# Antibody variants against a MIP18 family-like domain

A glutamine on one helix of the target, a MIP18 family-like domain-containing protein, was a meeting point for both chains of the starting antibody Fv. Around it lay hydrophobic side chains, glutamates and proline-containing loops.

Target sequence: MIEELSEENVRKILSVVKHPAIDRSLLDLGILKKITVEESRVIITLALPFSGIPKQIEDYLAHSVREPIKNLGYEVEVKTTVMNQEELQKFLAMEKEAWGI

Starting design: VH: QVQLVQSGAEVKKPGSSVKVSCKASGGGVSAYFIHWVRQAPGQGLEYLGYILQVLGLDNYNEKFKGRVTITADKSTSTAYMELSSLRSEDTAVYYCARHGFMPDHEGEHYWGQGTMVTVSS VL: DVVMTQSPLSLPVTLGQPASISCRSSQSLVDKYGDNLLYWFQQRPGQSPRRLIYKASIRASGVPDRFSGSGSGTDFTLKISRVEAEDVGVYYCMQSLQEPNTFGQGTKLEIK

This is the structural model for those sequences.
């Protein structure tokens, strides 16, 4: 199986994962919202800025956080939710500053 | 305000190819969905496919797979649609359309002016 | 492919009267968040299409409030409360839940 994997270790591993079009990490953008580690399973919650974003984007984001942890030998479940108003405002401010062309 | 400016009308012979350009006046093309849609004279809208260059994604309507190639040039903010092995049935106005990652944003959905492609012998 | 069926295909309307256009999909357009991924486009004579409604019921920016969308699942409706001369054109529904995106056949709105 594996050695110790903590929520903090998972967060550190995922902290370098960046948004495909915004020059910021998913953690900084608030998209990487919650990490829960259970023995051999990691549950990752992504907070999306809007419901109904293109599925291709949603799938890309889920893949980007699943694969680094799956490659360590863990089962990974990715859940999605929608940002609340405060989270969205922070995301939009950061997006405006960092949007890649 | 963003404009999508397409290349001019073309007259082509059957069996040849056409490449229509779509240039964005702001924001570029690589980090947006660029869709291509066509409309034969007197007919409805028909979806061709899209590109999202930043993620290396594209998708083509199976009806046109094999004849349609959609590309983008980040440095010139221009997307292209190339249709090969042209037939008279390909005579249509070809449109590009751009939208961002967040479809709820009102000002991010734009259409080009259309490019008439006429295929005749 | 998801089949989109519009009715009527031709809609003559008296100026100032309401108009209603139906769009039916061959399968549900509800995504996992409960949103209906259904769009309405307007194409005026000689012009490019423009988006009127997204997510079945939300008006795009700059669209007059006389336009409204409703419906869920497989049955959707675009309504114009009072038709004006500038509303002449062809109206299309489109779904984006399943690739490829697909359009209805179009409804030609005319002033009679």
């Amino acid at each position: 199986m594996i050695e110790e994997l903590s929520e903090e270790n998972v967060r550190k591993i995922l902290s370098v994962v960046k948004h495909p079009a915004i020059d910021r990490s998913l953690l900084d953008l608030g998209i990487l919202k919650k990490i829960t580690v259970e023995e051999s399973r990691v549950i990752i919650t992504l907070a999306l800025p809007f419901s109904g974003i293109p599925k291709q984007i949603e799938d890309y984001l889920a893949h980007s956080v699943r694969e680094p942890i799956k490659n360590l030998g863990y089962e990974v479940e990715v859940k999605t939710t929608v940002m609340n108003q405060e989270e969205l405002q922070k995301f939009l401010a950061m997006e405006k500053e960092a949007w890649g062309i | 305000q963003v404009q999508l400016v397409q290349s001019g009308a073309e007259v082509k012979k059957p069996g040849s190819s056409v490449k229509v350009s779509c240039k964005a006046s702001g924001g570029g093309v690589s980090a947006y969905f660029i869709h291509w849609v066509r409309q034969a004279p007197g007919q409805g809208l028909e979806y061709l496919g899209y590109i999202l260059q930043v993620l290396g994604l594209d998708n083509y309507n199976e009806k046109f797979k094999g004849r349609v190639t959609i590309t983008a040039d980040k440095s010139t903010s221009t997307a292209y649609m190339e249709l090969s092995s042209l037939r008279s049935e390909d005579t249509a106005v070809y449109y590009c359309a751009r939208h961002g990652f967040m479809p709820d944003h009102e000002g991010e959905h734009y259409w080009g002016q259309g490019t008439m492609v006429t295929v005749s012998s | 492919d998801v089949v989109m069926t519009q009715s009527p295909l031709s809609l003559p309307v008296t100026l100032g009267q309401p108009a209603s256009i139906s769009c039916r999909s061959s399968q549900s357009l509800v995504d996992k968040y409960g949103d209906n991924l259904l769009y309405w486009f307007q194409q005026r004579p000689g012009q490019s299409p423009r988006r009127l409604i997204y997510k079945a019921s939300i008006r795009a920016s700059g669209v007059p409030d006389r336009f409204s969308g409703s419906g869920s699942g497989t049955d959707f409706t675009l309504k114009i409360s009072r038709v004006e001369a500038e509303d002449v054109g062809v109206y299309y529904c489109m779904q984006s839940l399943q690739e490829p995106n697909t359009f209805g056949q179009g409804t030609k709105l005319e002033i009679k």

All structures and effects described here came from computation, and none was measured in an experiment. Binder residues are marked HC (heavy chain) or LC (light chain), and numbering is sequential along each chain rather than by an antibody scheme. Each mutant was made from, and compared with, the current lead, initially the starting design.

## The helix face and its neighboring loops

With L to I at position 55 in HC CDR2, computed binding went up. The leucine had rested against target P20 and Y60, and isoleucine kept both while adding Q56. Nearby, HC L52 replaced HC F33 against target I57. Branching closer to the backbone may have suited this surface, and the mutant became the current lead.

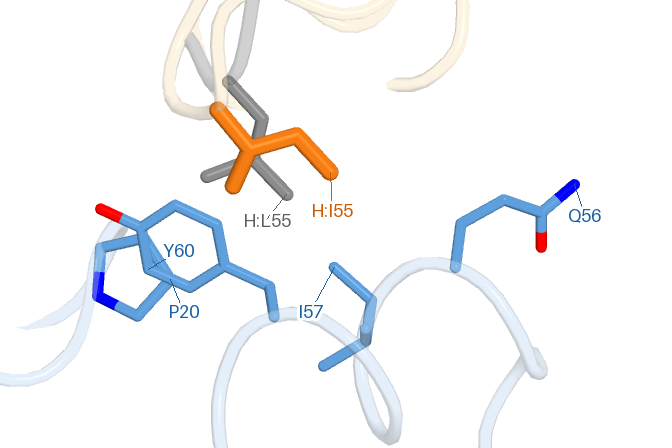
HC L to I at position 55, with the old side chain in gray, the new one in orange, and target P20, Q56, I57 and Y60 in blue. Here and below, any dashes link polar atoms that lie close in one sampled model; the text goes by what most predictions agree on, which may be fewer bonds.

Two HC changes, F to M at position 33 in CDR1 and L to P at position 52 in CDR2, were computed to be highly unfavorable. The original residues had covered target P54, Q56 and I57, but the mutant could not be placed reliably. Either the missing aromatic ring or proline's backbone constraint could have been responsible.

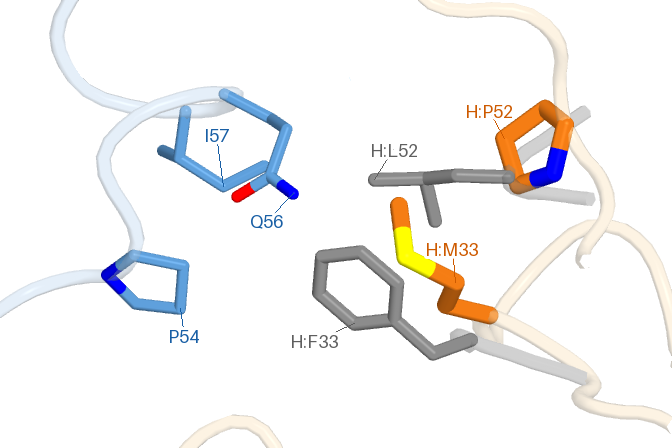
HC F to M at position 33 and L to P at position 52, overlaid on the earlier pose beside target P54, Q56 and I57.

Pairing Y to I at position 50 in HC CDR2 with E to D at position 99 in LC CDR3 sent computed binding sharply down. Both original side chains had hydrogen-bonded to target Q56. Shorter replacements may have fitted poorly around it, although no dependable model of the complex emerged.

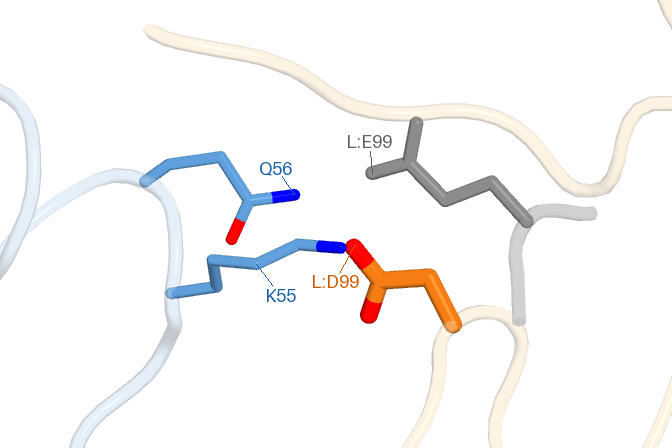
LC E to D at position 99, near target K55 and Q56.

In LC CDR1, Y to F at position 33 with L to M at position 37 was expected to give a weaker binder. Phenylalanine lay against target L48, S51, E58 and V82 but lacked the hydroxyl that had hydrogen-bonded to E58. The methionine only grazed target G52. The lost bond was a plausible cause, though neither change was tested alone.

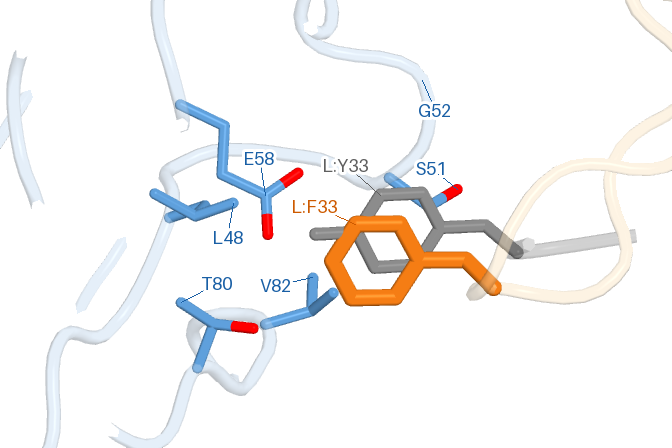
LC Y to F at position 33, among target L48, S51, G52, E58, T80 and V82.

On its own, HC Y to V at position 50 lowered computed binding greatly. Tyrosine had both packed against and hydrogen-bonded to target Q56, whereas the valine mutant had no trustworthy pose. Together with the earlier isoleucine mutant, this suggested that short, beta-branched side chains suited the position poorly.

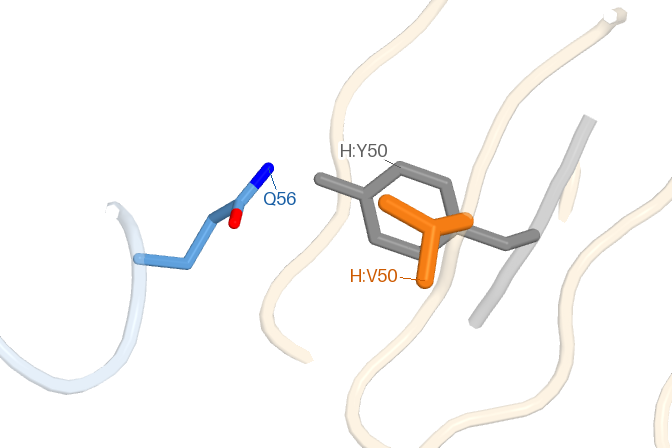
HC Y to V at position 50, beside target Q56.

## HC CDR3 and the surface around target F50

The HC combination of F to E at position 33 and P to Q at position 103, in CDR3, was computed to be very unfavorable. The phenylalanine had contacted target P54 and Q56, and the proline target F50. New contacts could not be assigned with confidence, but placing a charge against a largely nonpolar patch may have been costly.

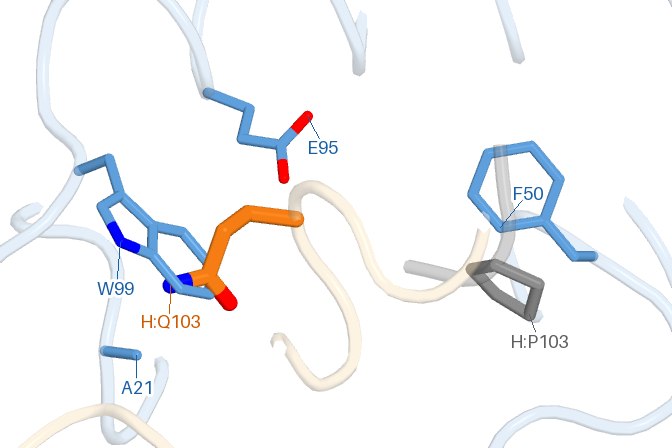
HC P to Q at position 103, superimposed on the earlier pose with target A21, F50, E95 and W99.

Computed binding rose with HC M to W at position 102 and LC D to T at position 35, in CDR1. Methionine had touched target F91 and E95; tryptophan spread across P49, F50, I53 and F91 and hydrogen-bonded to E95. Threonine preserved a hydrogen bond to target S51 and added contact with G52. The indole probably filled the hydrophobic pocket more fully, although its effect was not isolated. Both changes entered the current lead.

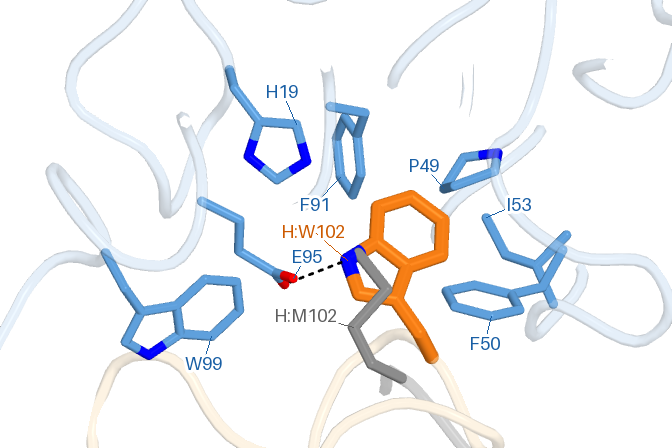
HC M to W at position 102, with target residues including P49, F50, I53, F91 and E95.

A much weaker binder was expected from HC F to S at position 33 plus LC K to R at position 32, in CDR1. Serine gave up the ring's packing against target P54, Q56 and I57. Arginine retained a hydrogen bond to target T80 but lost the salt bridge to E58 and approached the target's positive K55. Lost packing and repulsion may both have contributed.

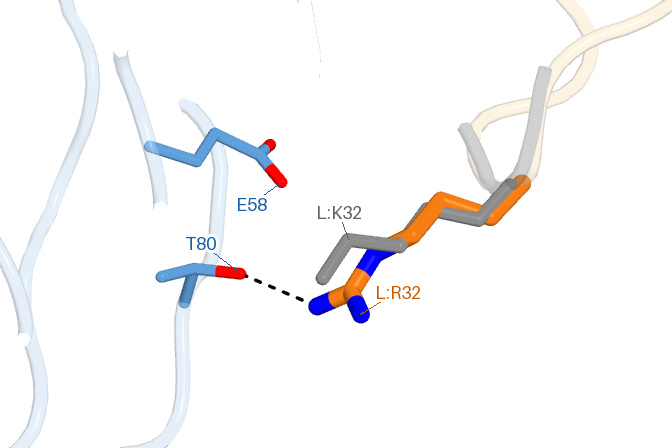
LC K to R at position 32, near target E58 and T80.

Changing D to P at position 104 in HC CDR3 brought computed binding down. Aspartate had leaned on target F50, while proline scarcely reached E95. HC W102 and P103 gained contacts as HC A31, F33 and F101 lost some, suggesting that a stiffer loop shifted the wider fit.

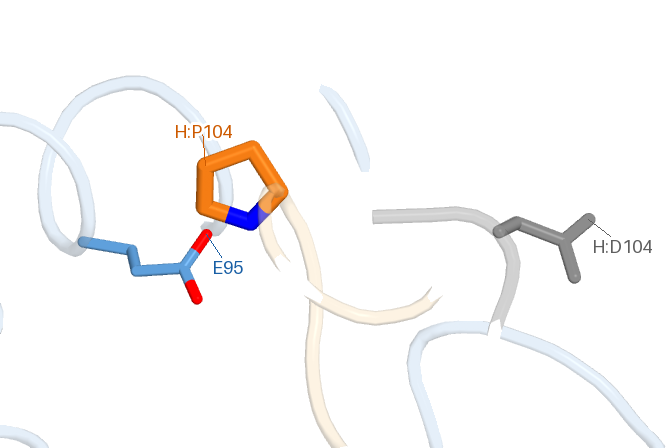
HC D to P at position 104 near target E95, with the old binder overlaid on the new pose.

Together, HC L to I at position 52 and HC P to G at position 103 were computed to be favorable, and both were carried forward. Neither position made more than glancing contact before or after. However, HC W102 now also reached target I31 and I57, so glycine's flexibility may have helped its neighbor settle into the pocket.

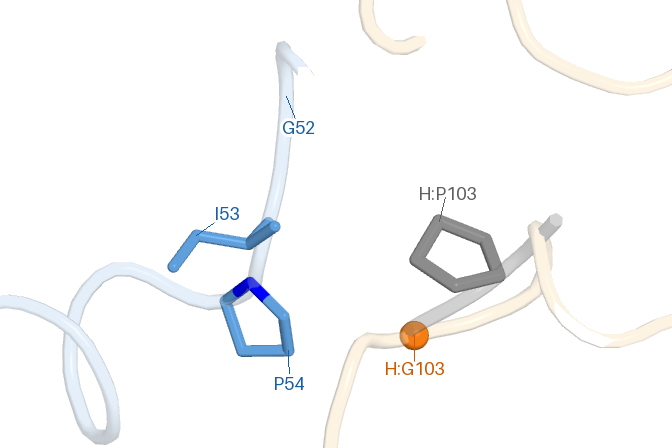
HC P to G at position 103, beside target G52, I53 and P54.

After HC W to F at position 102, computed binding fell. Phenylalanine kept most of the hydrophobic contacts, exchanging target I31 for H19, but could not hydrogen-bond to E95. This single change suggested that the indole's greater size, its NH group, or both mattered.

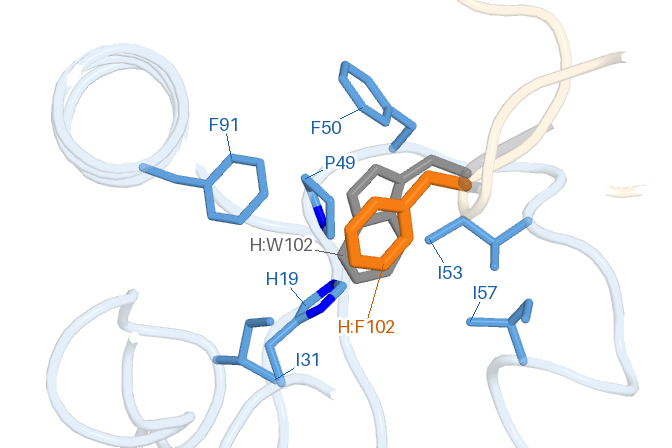
HC W to F at position 102, among target H19, I31, P49, F50, I53, I57 and F91.

## The polar rim around target Q56, E58 and S51

HC Y to K at position 50 left computed binding about level and was not retained. Lysine only brushed target Q56, so tyrosine's hydrogen bond appeared dispensable in this lead. A long side chain without beta branching may have fitted where valine had not, although the contacts did not establish why.

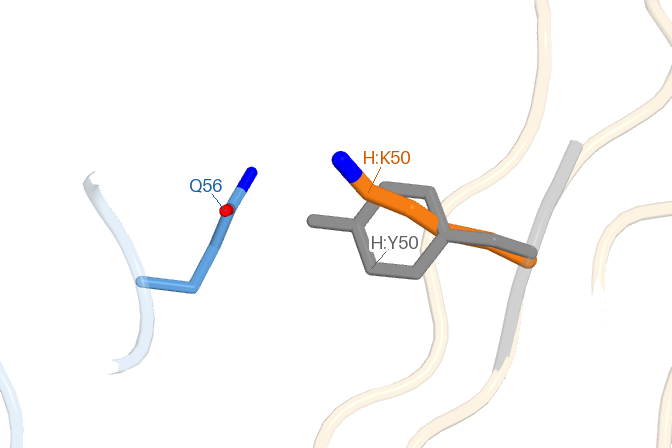
HC Y to K at position 50, beside target Q56.

The LC CDR1 mutant with D to G at position 31 and K to R at position 32 was expected to bind more weakly. Glycine lost a marginal contact with target G52. Arginine formed salt bridges to target E58 and D59 but dropped lysine's hydrogen bond to T80. That loss, or a looser loop, may have outweighed the added charge pairing.

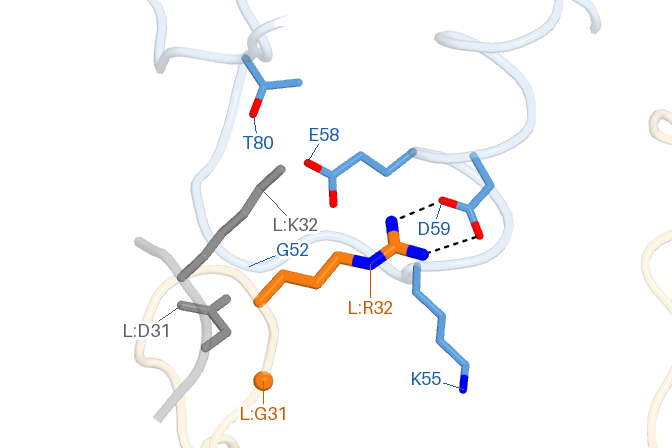
LC D to G at position 31 and K to R at position 32, with target G52, K55, E58, D59 and T80.

Combining H to E at position 99 in HC CDR3 with LC T to D at position 35 raised computed binding, and this mutant became the current lead. Histidine and glutamate alike only skimmed target P54. The restored aspartate sat loosely by target S51 and G52, without threonine's hydrogen bond. These contacts did not explain the gain.

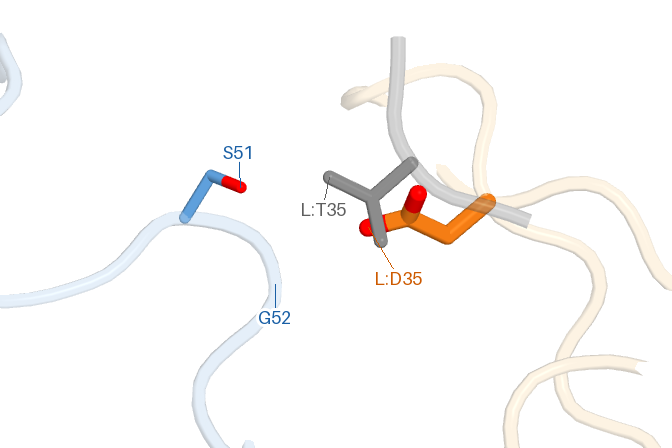
LC T to D at position 35, near target S51 and G52.

## The hydrophobic pocket and the flanking CDR1 loops

Computed binding dropped steeply with HC F to L at position 101 and HC W to N at position 102. Phenylalanine had spanned target H19, P20, I57 and W99, whereas leucine reached only I57. Of tryptophan's broad footprint, asparagine retained just target F50. The smaller pair probably left much of the nonpolar surface uncovered.

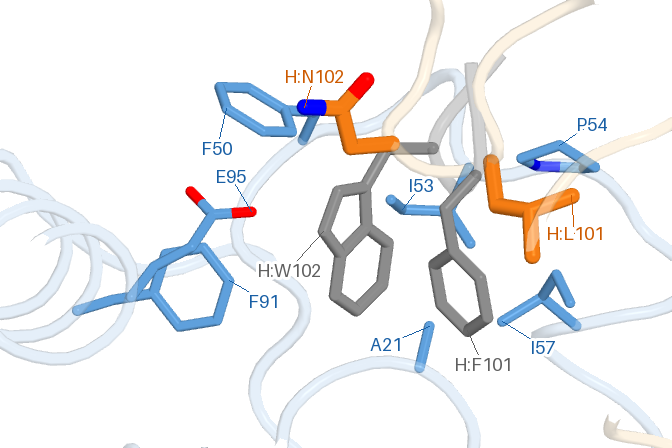
HC F to L at position 101 and W to N at position 102, with target residues including F50, I53, I57, F91 and E95.

HC W to V at position 102 with LC D to G at position 35 was computed to be strongly unfavorable. Valine touched only target H19, and neighboring HC F101 lost target H19 and P20. Glycine removed contacts that had already been faint. The likelier explanation was that valine, though hydrophobic, was too small for the pocket.

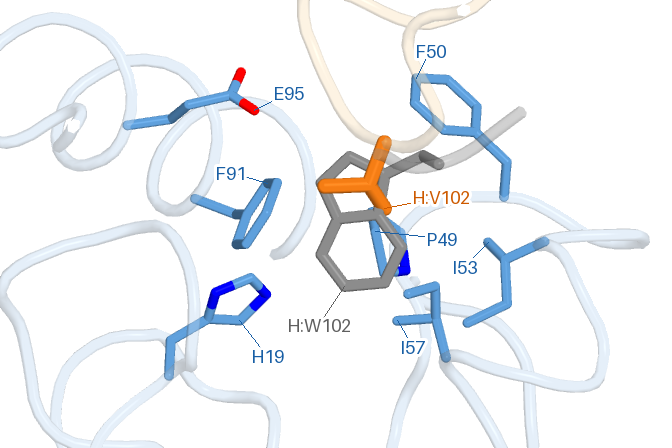
HC W to V at position 102, among target H19, P49, F50, I53, I57, F91 and E95.

With HC Y to F at position 32 and LC Y to H at position 33, both in CDR1 loops, computed binding was essentially unchanged, and the current lead stayed. Phenylalanine lost the packing and hydrogen bond to target W99, which suggested that these contributed little. Histidine preserved the hydrogen bond to target E58.

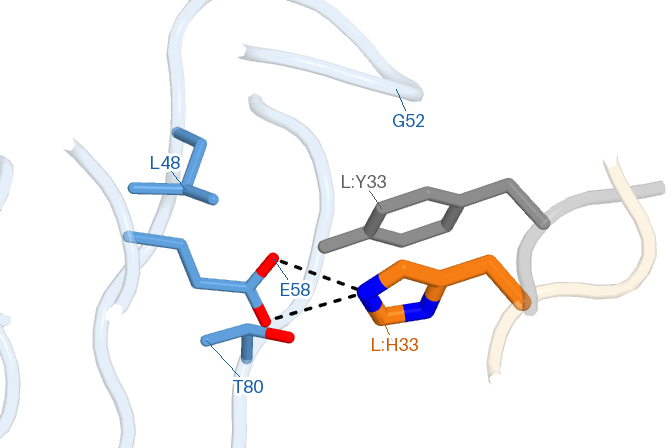
LC Y to H at position 33, near target L48, G52, E58 and T80.

## The whole interface

The best design overall was expected to be a far stronger binder than the start. It carried HC I52, I55, E99, W102 and G103, while LC position 35 had returned to its original aspartate.

Final design: VH: QVQLVQSGAEVKKPGSSVKVSCKASGGGVSAYFIHWVRQAPGQGLEYLGYIIQVIGLDNYNEKFKGRVTITADKSTSTAYMELSSLRSEDTAVYYCAREGFWGDHEGEHYWGQGTMVTVSS VL: DVVMTQSPLSLPVTLGQPASISCRSSQSLVDKYGDNLLYWFQQRPGQSPRRLIYKASIRASGVPDRFSGSGSGTDFTLKISRVEAEDVGVYYCMQSLQEPNTFGQGTKLEIK

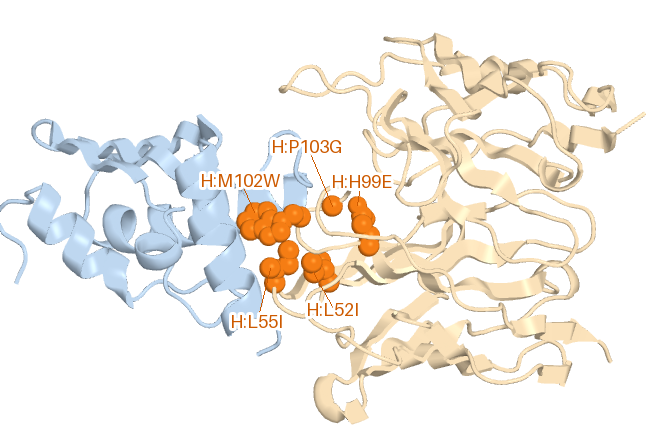
The final complex, with the target in pale blue, the binder in pale orange, and side chains that differ from the start as orange spheres.

The predictions favored an aromatic core. Tryptophan at HC 102 covered the pocket around target F50, I53 and F91 while hydrogen-bonding to E95. HC F101 and F33 covered the adjacent surface around target P20, P54 and I57, though both were varied only alongside other changes. Isoleucine was preferred to leucine at HC 55, and HC G103 was favored in combination with HC I52.

At the rim, the predictions favored lysine at LC 32 and a hydrogen-bond donor, tyrosine or histidine, at LC 33, both facing target E58, again on evidence from paired changes. HC 50 accepted tyrosine or lysine beside target Q56. The modelled results argued against small residues at HC 102, beta-branched residues at HC 50, proline at HC 104, and combinations that removed the rings at HC 33 or 101.